Antibody recognition of a GIY-YIG domain-containing protein

The surface covered by this antibody Fv consisted mostly of loops, with a few strand residues among them, and mixed charged, polar and hydrophobic side chains. It belonged to a GIY-YIG domain-containing protein from a marine sediment metagenome. All structures and binding outcomes described here were computed, not measured.

Target sequence: MPLADLLMERFKVRTRAVENPKAVTKAKDTAQIILSNNPNRLGFVIVNLGAEVCYVGLTREIEAATRGIRLDANGGIVSMIWDEDFDMVAWGWWIIAASGTPAVYCIEIVEY

Starting design: VH: QVQLVQSGAEVKKPGSSVKVSCKASGYTISNYNNHWVRQAPGQGLEWIGYINPLQDIAEYNQKFKDKATITADESTNTAYMELSSLRSEDTAVYYCARQTPGLDYWGQGTLVTVSS VL: DIQMTQSPSTLSASVGDRVTITCSASSSVNNLHWYQQKPGKAPKLLIYTVSNLASGVPARFSGSGSGTEFTLTISSLQPDDFATYYCHQDDDLPFTFGQGTKVEVK

Computed backbone of the complex, before any changes:
């Protein structure tokens, strides 16, 4: 059975992946939204592709090294899926960079 | 089935306050960010702010930071926006809206007229 | 602030015309949405996230673009489509709308 048929059979939904190349564009220690709030999001991956450390969190109250999920330079990653991480998959996510303007890659799984 | 119903039109004097309500039906407001957008007569749309009712955290357009206060009451499934120190340039239709990707459901709008 | 600039501000068209409205952002955005608004009514979501048709929106509407340049297209204008159209970004605070494009009867 193709996965699309299984998802429709079990969850009555269609899903798609959305890829978004992004970057931290704000100054050091200035939080920016990296994933907008989306009630249709079922899962996501955020990857720090840059040479500088990033931190992600659920509010703008991120602080380097003390408040947030650390995304190490050159491949630091966070991923979440609806049936393990629940509501926060759908929430908005924020990011800061320790320095520079690191590239950040996002993949989202959404229902449509 | 999903519906946002706002409180009725208001006529206010300069310097007073107004609180606009936005009652949701067909969904639970704490599951979605609730946004407020205004439209002055003959003008475009201007974003005021939102509240995440679950986290009880609001974000505002800096222009309205000292003008608007956005709140939500989960027990009545209703969002509110209070505008303070009203001036004539605050005359506008004020909309509430639910966030998904974009703003998928809007209230009917509440006209607030500020005149002496 | 990310400024959203629509072009044209006003567009005169006839039923059956192909209508194209553009939206330029002052910096790159991913979450670009389109709304239709008729006089005295609330805006209605047409397109979310650049190219996805909202529920109940006719197939003659489509969206495209990336980076800083985006397009709303109506393939064959219908009488119901005379309205004002707005683009909107919710990537970066403050969230911002374009100034609007009024599509009116030629």
């Amino acid at each position: 059975m193709p996965l699309a048929d299984l998802l429709m059979e079990r969850f009555k939904v269609r899903t798609r992946a959305v890829e978004n190349p992004k970057a931290v564009t704000k100054a050091k220690d200035t939080a920016q939204i990296i994933l907008s709030n989306n009630p249709n999001r079922l899962g996501f991956v955020i990857v720090n592709l840059g040479a500088e450390v990033c931190y992600v969190g659920l509010t703008r109250e991120i602080e380097a090294a003390t408040r947030g999920i650390r995304l190490d330079a050159n491949g630091g990653i966070v991923s979440m899926i609806w049936d393990e991480d629940f509501d926060m998959v759908a929430w908005g996510w924020w990011i800061i960079a320790a320095s520079g303007t690191p590239a950040v890659y996002c993949i989202e799984i959404v229902e449509y | 089935q999903v519906q946002l119903v706002q409180s009725g039109a208001e006529v206010k004097k300069p310097g007073s306050s107004v609180k606009v309500s936005c009652k949701a039906s067909g969904y639970t407001i704490s599951n979605y960010n609730n946004h407020w957008v205004r439209q002055a007569p003959g003008q475009g749309l201007e974003w005021i702010g939102y509240i995440n009712p679950l986290q009880d955290i609001a974000e505002y357009n800096q222009k309205f930071k000292d003008k608007a206060t956005i709140t939500a009451d989960e027990s009545t499934n209703t969002a509110y926006m209070e505008l303070s120190s009203l001036r004539s340039e605050d005359t506008a239709v004020y909309y509430c809206a639910r966030q998904t990707p974009g703003l998928d459901y809007w209230g009917q709008g509440t006209l607030v007229t500020v005149s002496s | 602030d990310i400024q959203m600039t629509q072009s044209p501000s006003t567009l005169s068209a006839s039923v059956g015309d192909r209508v194209t409205i553009t939206c330029s952002a002052s910096s790159s955005v991913n979450n670009l949405h389109w709304y239709q608004q008729k006089p005295g009514k609330a805006p209605k979501l047409l397109i979310y996230t650049v190219s996805n048709l909202a529920s109940g929106v006719p197939a003659r509407f489509s969206g495209s673009g990336s980076g800083t340049e985006f397009t709303l297209t109506i393939s064959s204008l219908q009488p119901d489509d005379f309205a004002t159209y707005y683009c909107h970004q919710d990537d970066d605070l403050p969230f911002t709308f374009g100034q609007g494009t009024k599509v009116e009867v030629k």

The prefixes H: and L: mark the antibody's heavy and light chains, and residues numbered without a prefix belong to the target. Numbering is sequential along each chain. Each round began from the best design so far, called the parent sequence.

1. The changes were H:Tyr32 to Phe in CDR-H1 and H:Tyr50 to Glu in CDR-H2. The first tyrosine rested on Pro39, and the second grazed Trp94. Against the target, the variant was predicted to perform worse than the parent sequence, and it was dropped. It could not be placed reliably on the target, so no contacts explained the loss.

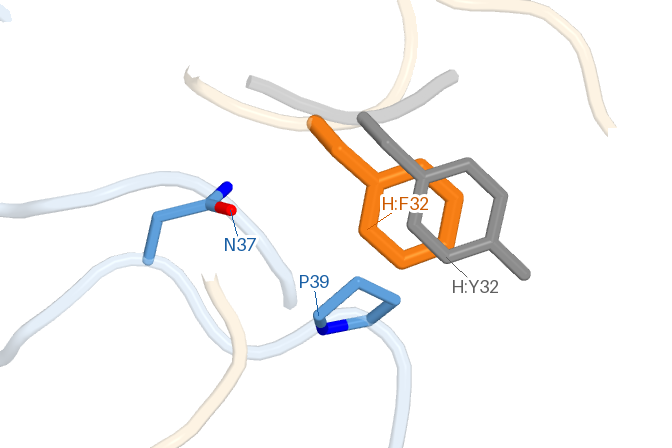
H:Tyr32 to Phe near Asn37 and Pro39, with the old side chain gray, the new one orange and target residues blue. These views use one predicted model apiece and draw its polar contacts as dashes; the text follows the consensus of the predictions, so the two can differ.

2. L:Asn30 to Tyr altered a CDR-L1 residue lying against Asn20 and Lys22, while L:Tyr48 to Phe altered a framework residue brushing Arg16 and Tyr112. Under these changes, predicted affinity moved downward, and the parent sequence stayed. The modelled binding position was too uncertain to show why.

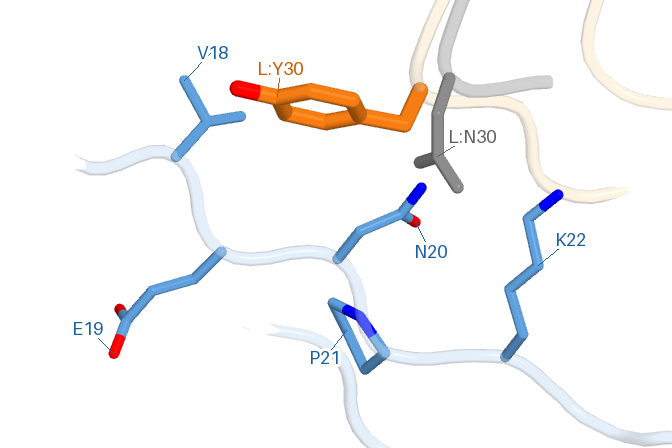
L:Asn30 to Tyr beside the target stretch from Val18 to Lys22.

3. CDR-H2 received H:Leu54 to Val and H:Ile57 to Gln, at residues that contacted Trp91 and Thr59, respectively. The pair amounted to a downgrade in modelled binding and was discarded. No dependable complex emerged, leaving a loss of hydrophobic contact as only a guess.

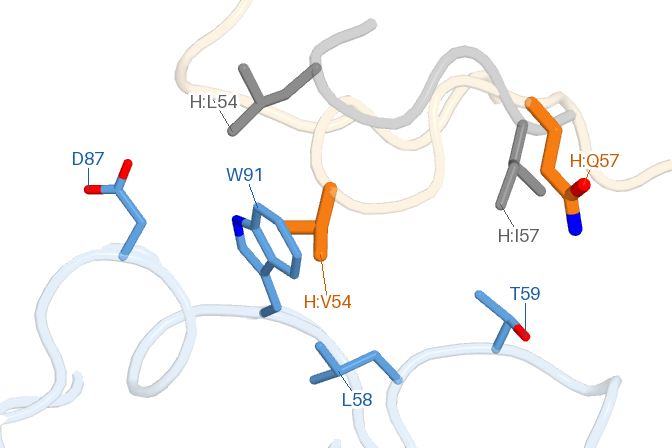
H:Leu54 to Val and H:Ile57 to Gln, overlaid on the parent's pose near Leu58, Thr59, Asp87 and Trp91.

4. H:Gln55 to Tyr in CDR-H2 came with L:Asp91 to Asn in CDR-L3. The glutamine leaned on Trp91, and the aspartate lightly touched Lys22 and Ile33. The variant was predicted to be a far worse binder than the parent sequence and was set aside. Without a trustworthy structure, neither change could be singled out.

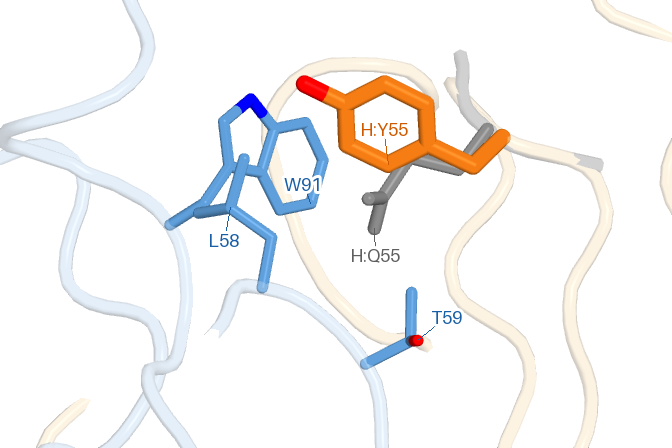
H:Gln55 to Tyr near Leu58, Thr59 and Trp91.

5. This round combined H:Asn33 to Asp in CDR-H1 with L:Leu93 to Ile in CDR-L3. The asparagine sat against Asn37, and the leucine against Ile33 and Trp94. In the predictions the changes seemed to help, and both were carried forward. H:Asp33 still met Asn37, and L:Ile93 retained Trp94. Elsewhere, L:Tyr48 gained a hydrogen bond to Arg16, while H:Ile57 left Thr59. Both changes preserved size, so a subtle adjustment of fit or charge was a plausible cause.

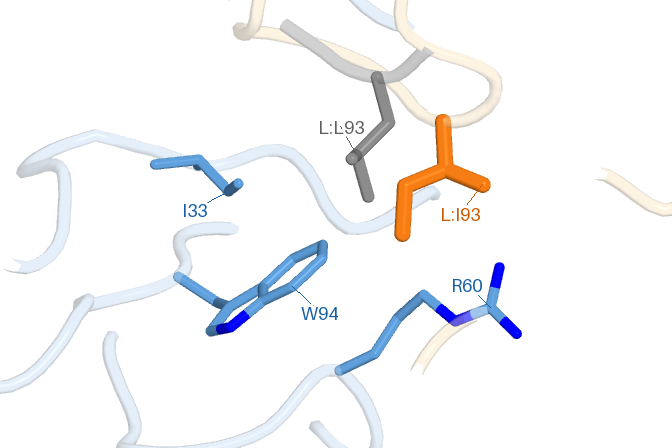
L:Leu93 to Ile among Ile33, Arg60 and Trp94.

6. H:Glu59 to Val replaced a CDR-H2 residue salt-bridged to Arg60, and H:Gln99 to Leu replaced a CDR-H3 residue skimming Ser36, Asn37 and Pro39. In summary, the computed result was a setback, and neither change was kept. The valine found no lasting partner, and the leucine remained peripheral. Losing the charge pair with Arg60 was the likeliest cost.

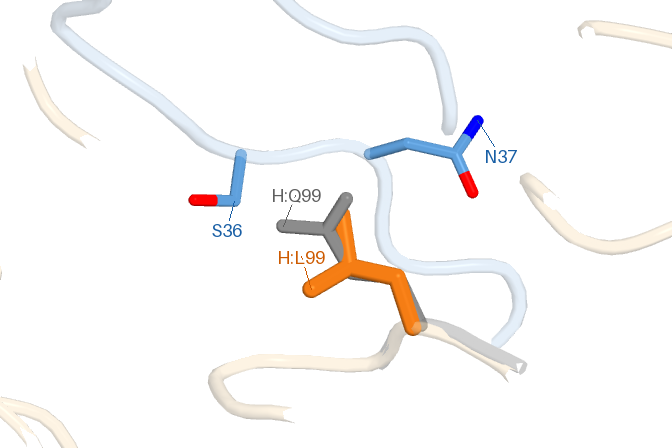
H:Gln99 to Leu beside Ser36 and Asn37.

7. H:Asn31 to Lys in CDR-H1 accompanied L:Asp91 to Val and L:Asp92 to Glu in CDR-L3. H:Asn31 grazed Asn37 and Pro39, L:Asp91 shared a backbone-to-backbone hydrogen bond with Ile33, and L:Asp92 formed a salt bridge with Lys26. The variant was predicted to perform better than the parent sequence and replaced it. L:Glu92 now paired with Lys28 and hydrogen-bonded to Thr30 and Gln32, and L:Ile93 gained contact with Arg60. L:Val91 kept the backbone bond, while H:Lys31 stayed marginal. Glutamate's extra methylene probably let it reach more polar partners, although its share of the gain was not isolated.

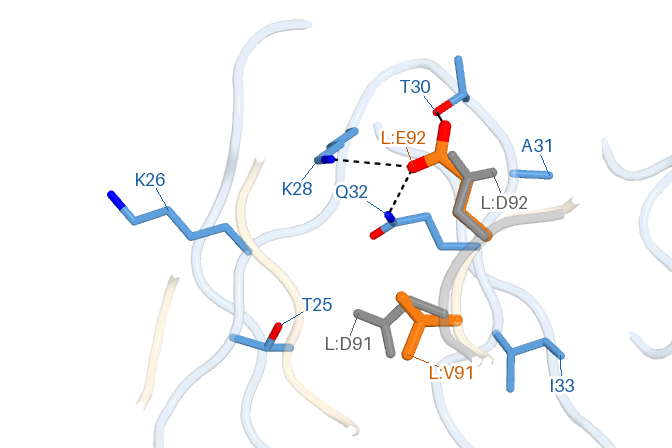
L:Asp92 to Glu and L:Asp91 to Val near Lys26, Lys28, Thr30, Gln32 and Ile33.

8. L:Ser28 to His in CDR-L1 and L:Ser51 to Met in CDR-L2 replaced serines in faint contact with Lys28 and Lys22, respectively. Under these changes, computed affinity hardly moved, and the parent sequence stayed. The histidine lay against Lys26 and made a backbone hydrogen bond to Lys28, while the methionine engaged nothing consistently. The added contacts were apparently worth little or were offset.

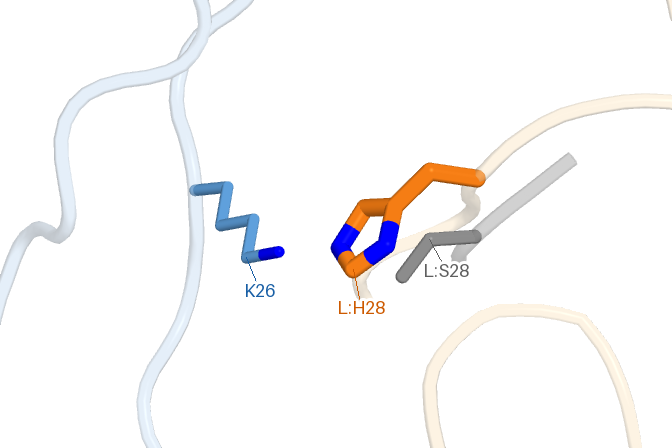
L:Ser28 to His beside Lys26.

9. H:Asp33 to Tyr was paired with L:Asn30 to Asp. The aspartate rested on Asn37, and the asparagine by now hydrogen-bonded to Thr25. This was a downgrade to predicted binding and was not retained. H:Tyr33 added a hydrogen bond to the Gly92 backbone, and salt bridges linked L:Asp30 to Lys22 and H:Lys31 to Asp87. However, the antibody shifted, losing hydrogen bonds to Arg16 and the backbones of Leu58 and Ile33. The rearrangement may have cost more than the new contacts repaid.

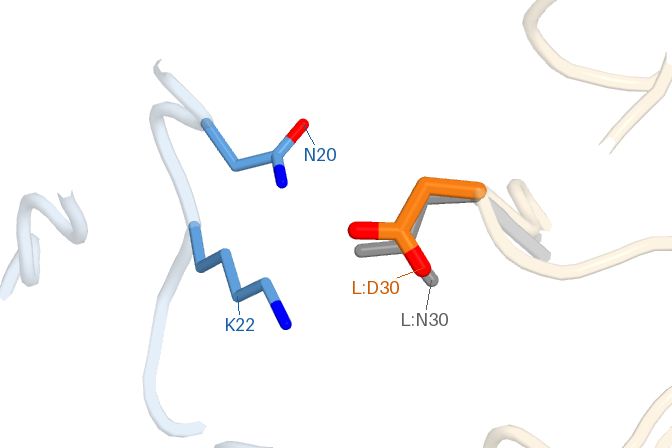
L:Asn30 to Asp near Asn20 and Lys22, with the parent overlaid on the variant's pose.

10. The changes were H:Leu54 to Gln and L:Ser51 to Asp. At this stage the leucine only brushed Asp87 and Trp91, as the serine did Lys22. The variant was predicted to be a better binder and became the parent sequence. H:Gln54 packed against and hydrogen-bonded to both Asp87 and Trp91, while L:Asp51 formed a salt bridge with Lys22. An amide able to donate and accept hydrogen bonds, and an acid facing a lysine, both appeared to suit their surroundings, and either could have driven the gain.

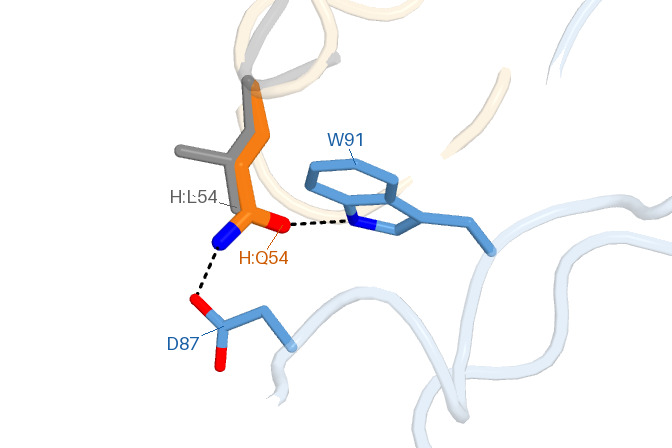
H:Leu54 to Gln beside Asp87 and Trp91.

11. CDR-L3 received L:Val91 to Phe and L:Phe95 to Asn. Both old residues met Ile33, the valine through its backbone and the phenylalanine by packing. The changes seemed to do almost nothing to modelled binding and were not adopted. L:Phe91 kept the backbone bond and covered Thr25, Gln32 and Ile33, whereas L:Asn95 had no stable contact. A hydrogen bond to Ser36 appeared as others to Lys28 and Thr30 vanished. Packing gained at one position may have balanced that lost at the other.

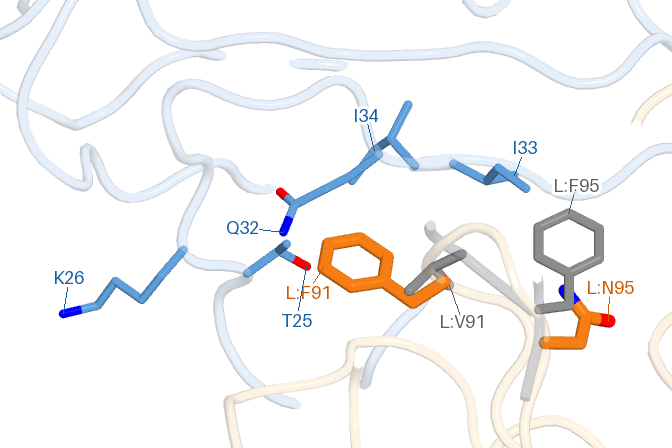
L:Val91 to Phe and L:Phe95 to Asn near Thr25, Gln32 and Ile33.

12. H:Tyr50 to Ala removed a ring at the edge of Trp94, and L:Phe95 to Tyr added a hydroxyl to the ring on Ile33. The prediction, in short, was a setback, and the parent sequence stood. The alanine made no persistent contact, and L:Tyr95 only skimmed Ile33 and Trp94. Although the light chain gained contacts with Gln32 and Ile33, H:Gln54 lost Asp87 and H:Glu59 lost its packing against Arg60. The original rings may have helped seat the heavy chain.

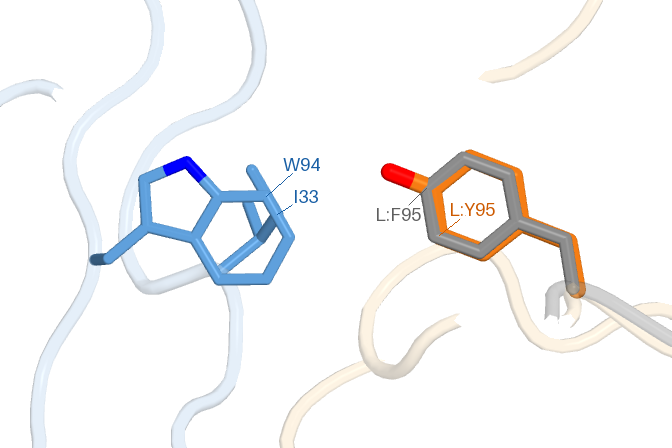
L:Phe95 to Tyr beside Ile33 and Trp94.

13. H:Lys31 to Arg joined two CDR-H2 changes, H:Asn52 to Asp and H:Ile57 to Leu. All the old contacts were slight: lysine with Asn37 and Pro39, asparagine with Asn37, and isoleucine with Leu58 and Thr59. The variant performed worse than the parent sequence in the predictions and was dropped. H:Arg31 made a backbone hydrogen bond to Asn37, but the other two residues disengaged. H:Gln54 also lost Asp87, an indirect effect that might explain the decline.

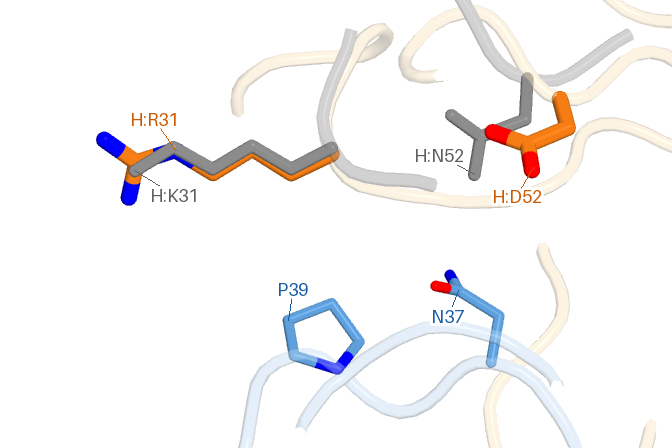
H:Lys31 to Arg and H:Asn52 to Asp near Asn37 and Pro39.

14. H:Asp33 to Asn, a reversion, came with H:Asn52 to Tyr. The aspartate packed against Asn37, which H:Asn52 scarcely reached. Under these changes, expected affinity moved downward, and neither was kept. H:Asn33 added a backbone hydrogen bond to Asn37, and H:Tyr52 packed against and hydrogen-bonded to Asn37 and Trp91. These richer contacts did not explain the result.

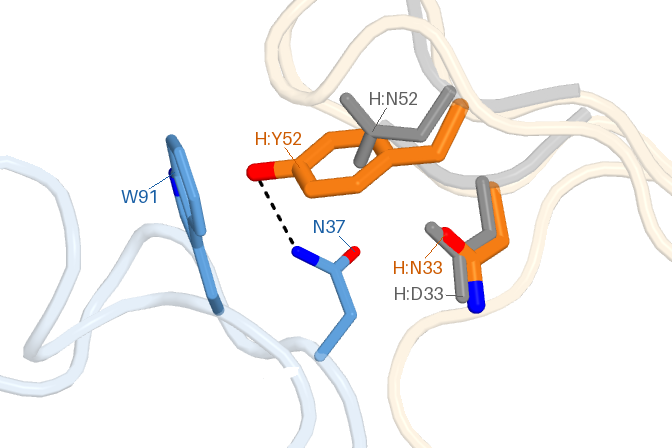
H:Asn52 to Tyr and H:Asp33 to Asn near Asn37 and Trp91.

15. This round combined H:Gln54 to Met, H:Glu59 to Ser and L:Tyr48 to Trp. The glutamine hydrogen-bonded to Asp87 and Trp91, the glutamate paired with Arg60, and the tyrosine grazed Arg16. The set was a large downgrade to predicted binding and was discarded. Methionine kept only the packing on Trp91, serine hardly reached Arg60, and tryptophan found no regular partner. L:Asp51 also stopped packing against Lys22. Removing two polar anchors together probably accounted for much of the loss.

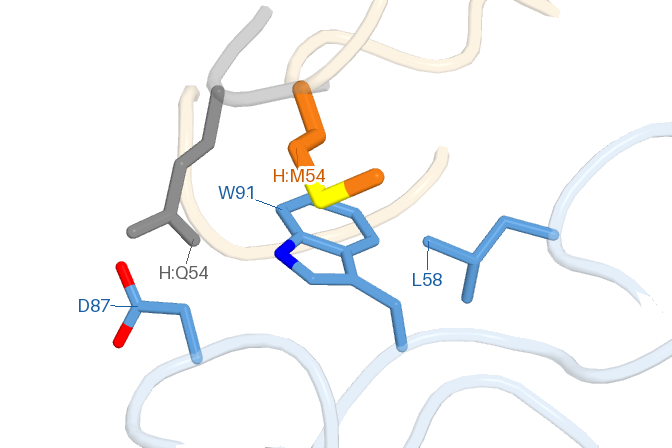
H:Gln54 to Met near Leu58, Asp87 and Trp91.

The best design came from round 10. It carried H:Asn31 to Lys, H:Asn33 to Asp, H:Leu54 to Gln, L:Ser51 to Asp, L:Asp91 to Val, L:Asp92 to Glu and L:Leu93 to Ile. It was predicted to bind far better than the starting design, with moderate confidence in the modelled interface.

Final design: VH: QVQLVQSGAEVKKPGSSVKVSCKASGYTISKYDNHWVRQAPGQGLEWIGYINPQQDIAEYNQKFKDKATITADESTNTAYMELSSLRSEDTAVYYCARQTPGLDYWGQGTLVTVSS VL: DIQMTQSPSTLSASVGDRVTITCSASSSVNNLHWYQQKPGKAPKLLIYTVDNLASGVPARFSGSGSGTEFTLTISSLQPDDFATYYCHQDVEIPFTFGQGTKVEVK

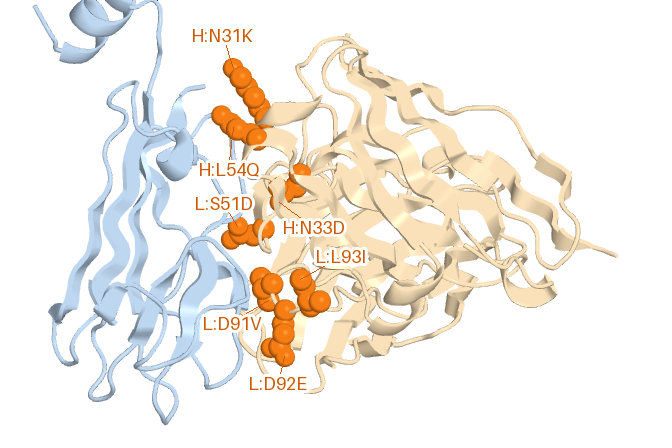
The final complex, with the target pale blue, the antibody pale orange and side chains that differ from the start as orange spheres.

Against this target, the predictions favored acids facing its basic residues: H:Glu59 at Arg60, L:Asp51 at Lys22 and L:Glu92 at Lys28. They also favored the amide of H:Gln54 spanning Asp87 and Trp91, and the compact H:Asp33 against Asn37. Further packing came from H:Tyr32 on Pro39, H:Gln55 on Trp91, L:Ile93 on Arg60 and Trp94, and L:Phe95 on Ile33. L:Val91 held Ile33 through a backbone bond that several side chains could support.

The predictions disfavored variants that removed the acid of H:Glu59, replaced H:Tyr50 or L:Asn30, or introduced tyrosine at H:33, H:52 or H:55. Because changes always came in groups, each preference remained an inference. Overall, the favored designs added complementary polar contacts while leaving the main anchors in place, and extra contacts alone did not ensure better predicted binding.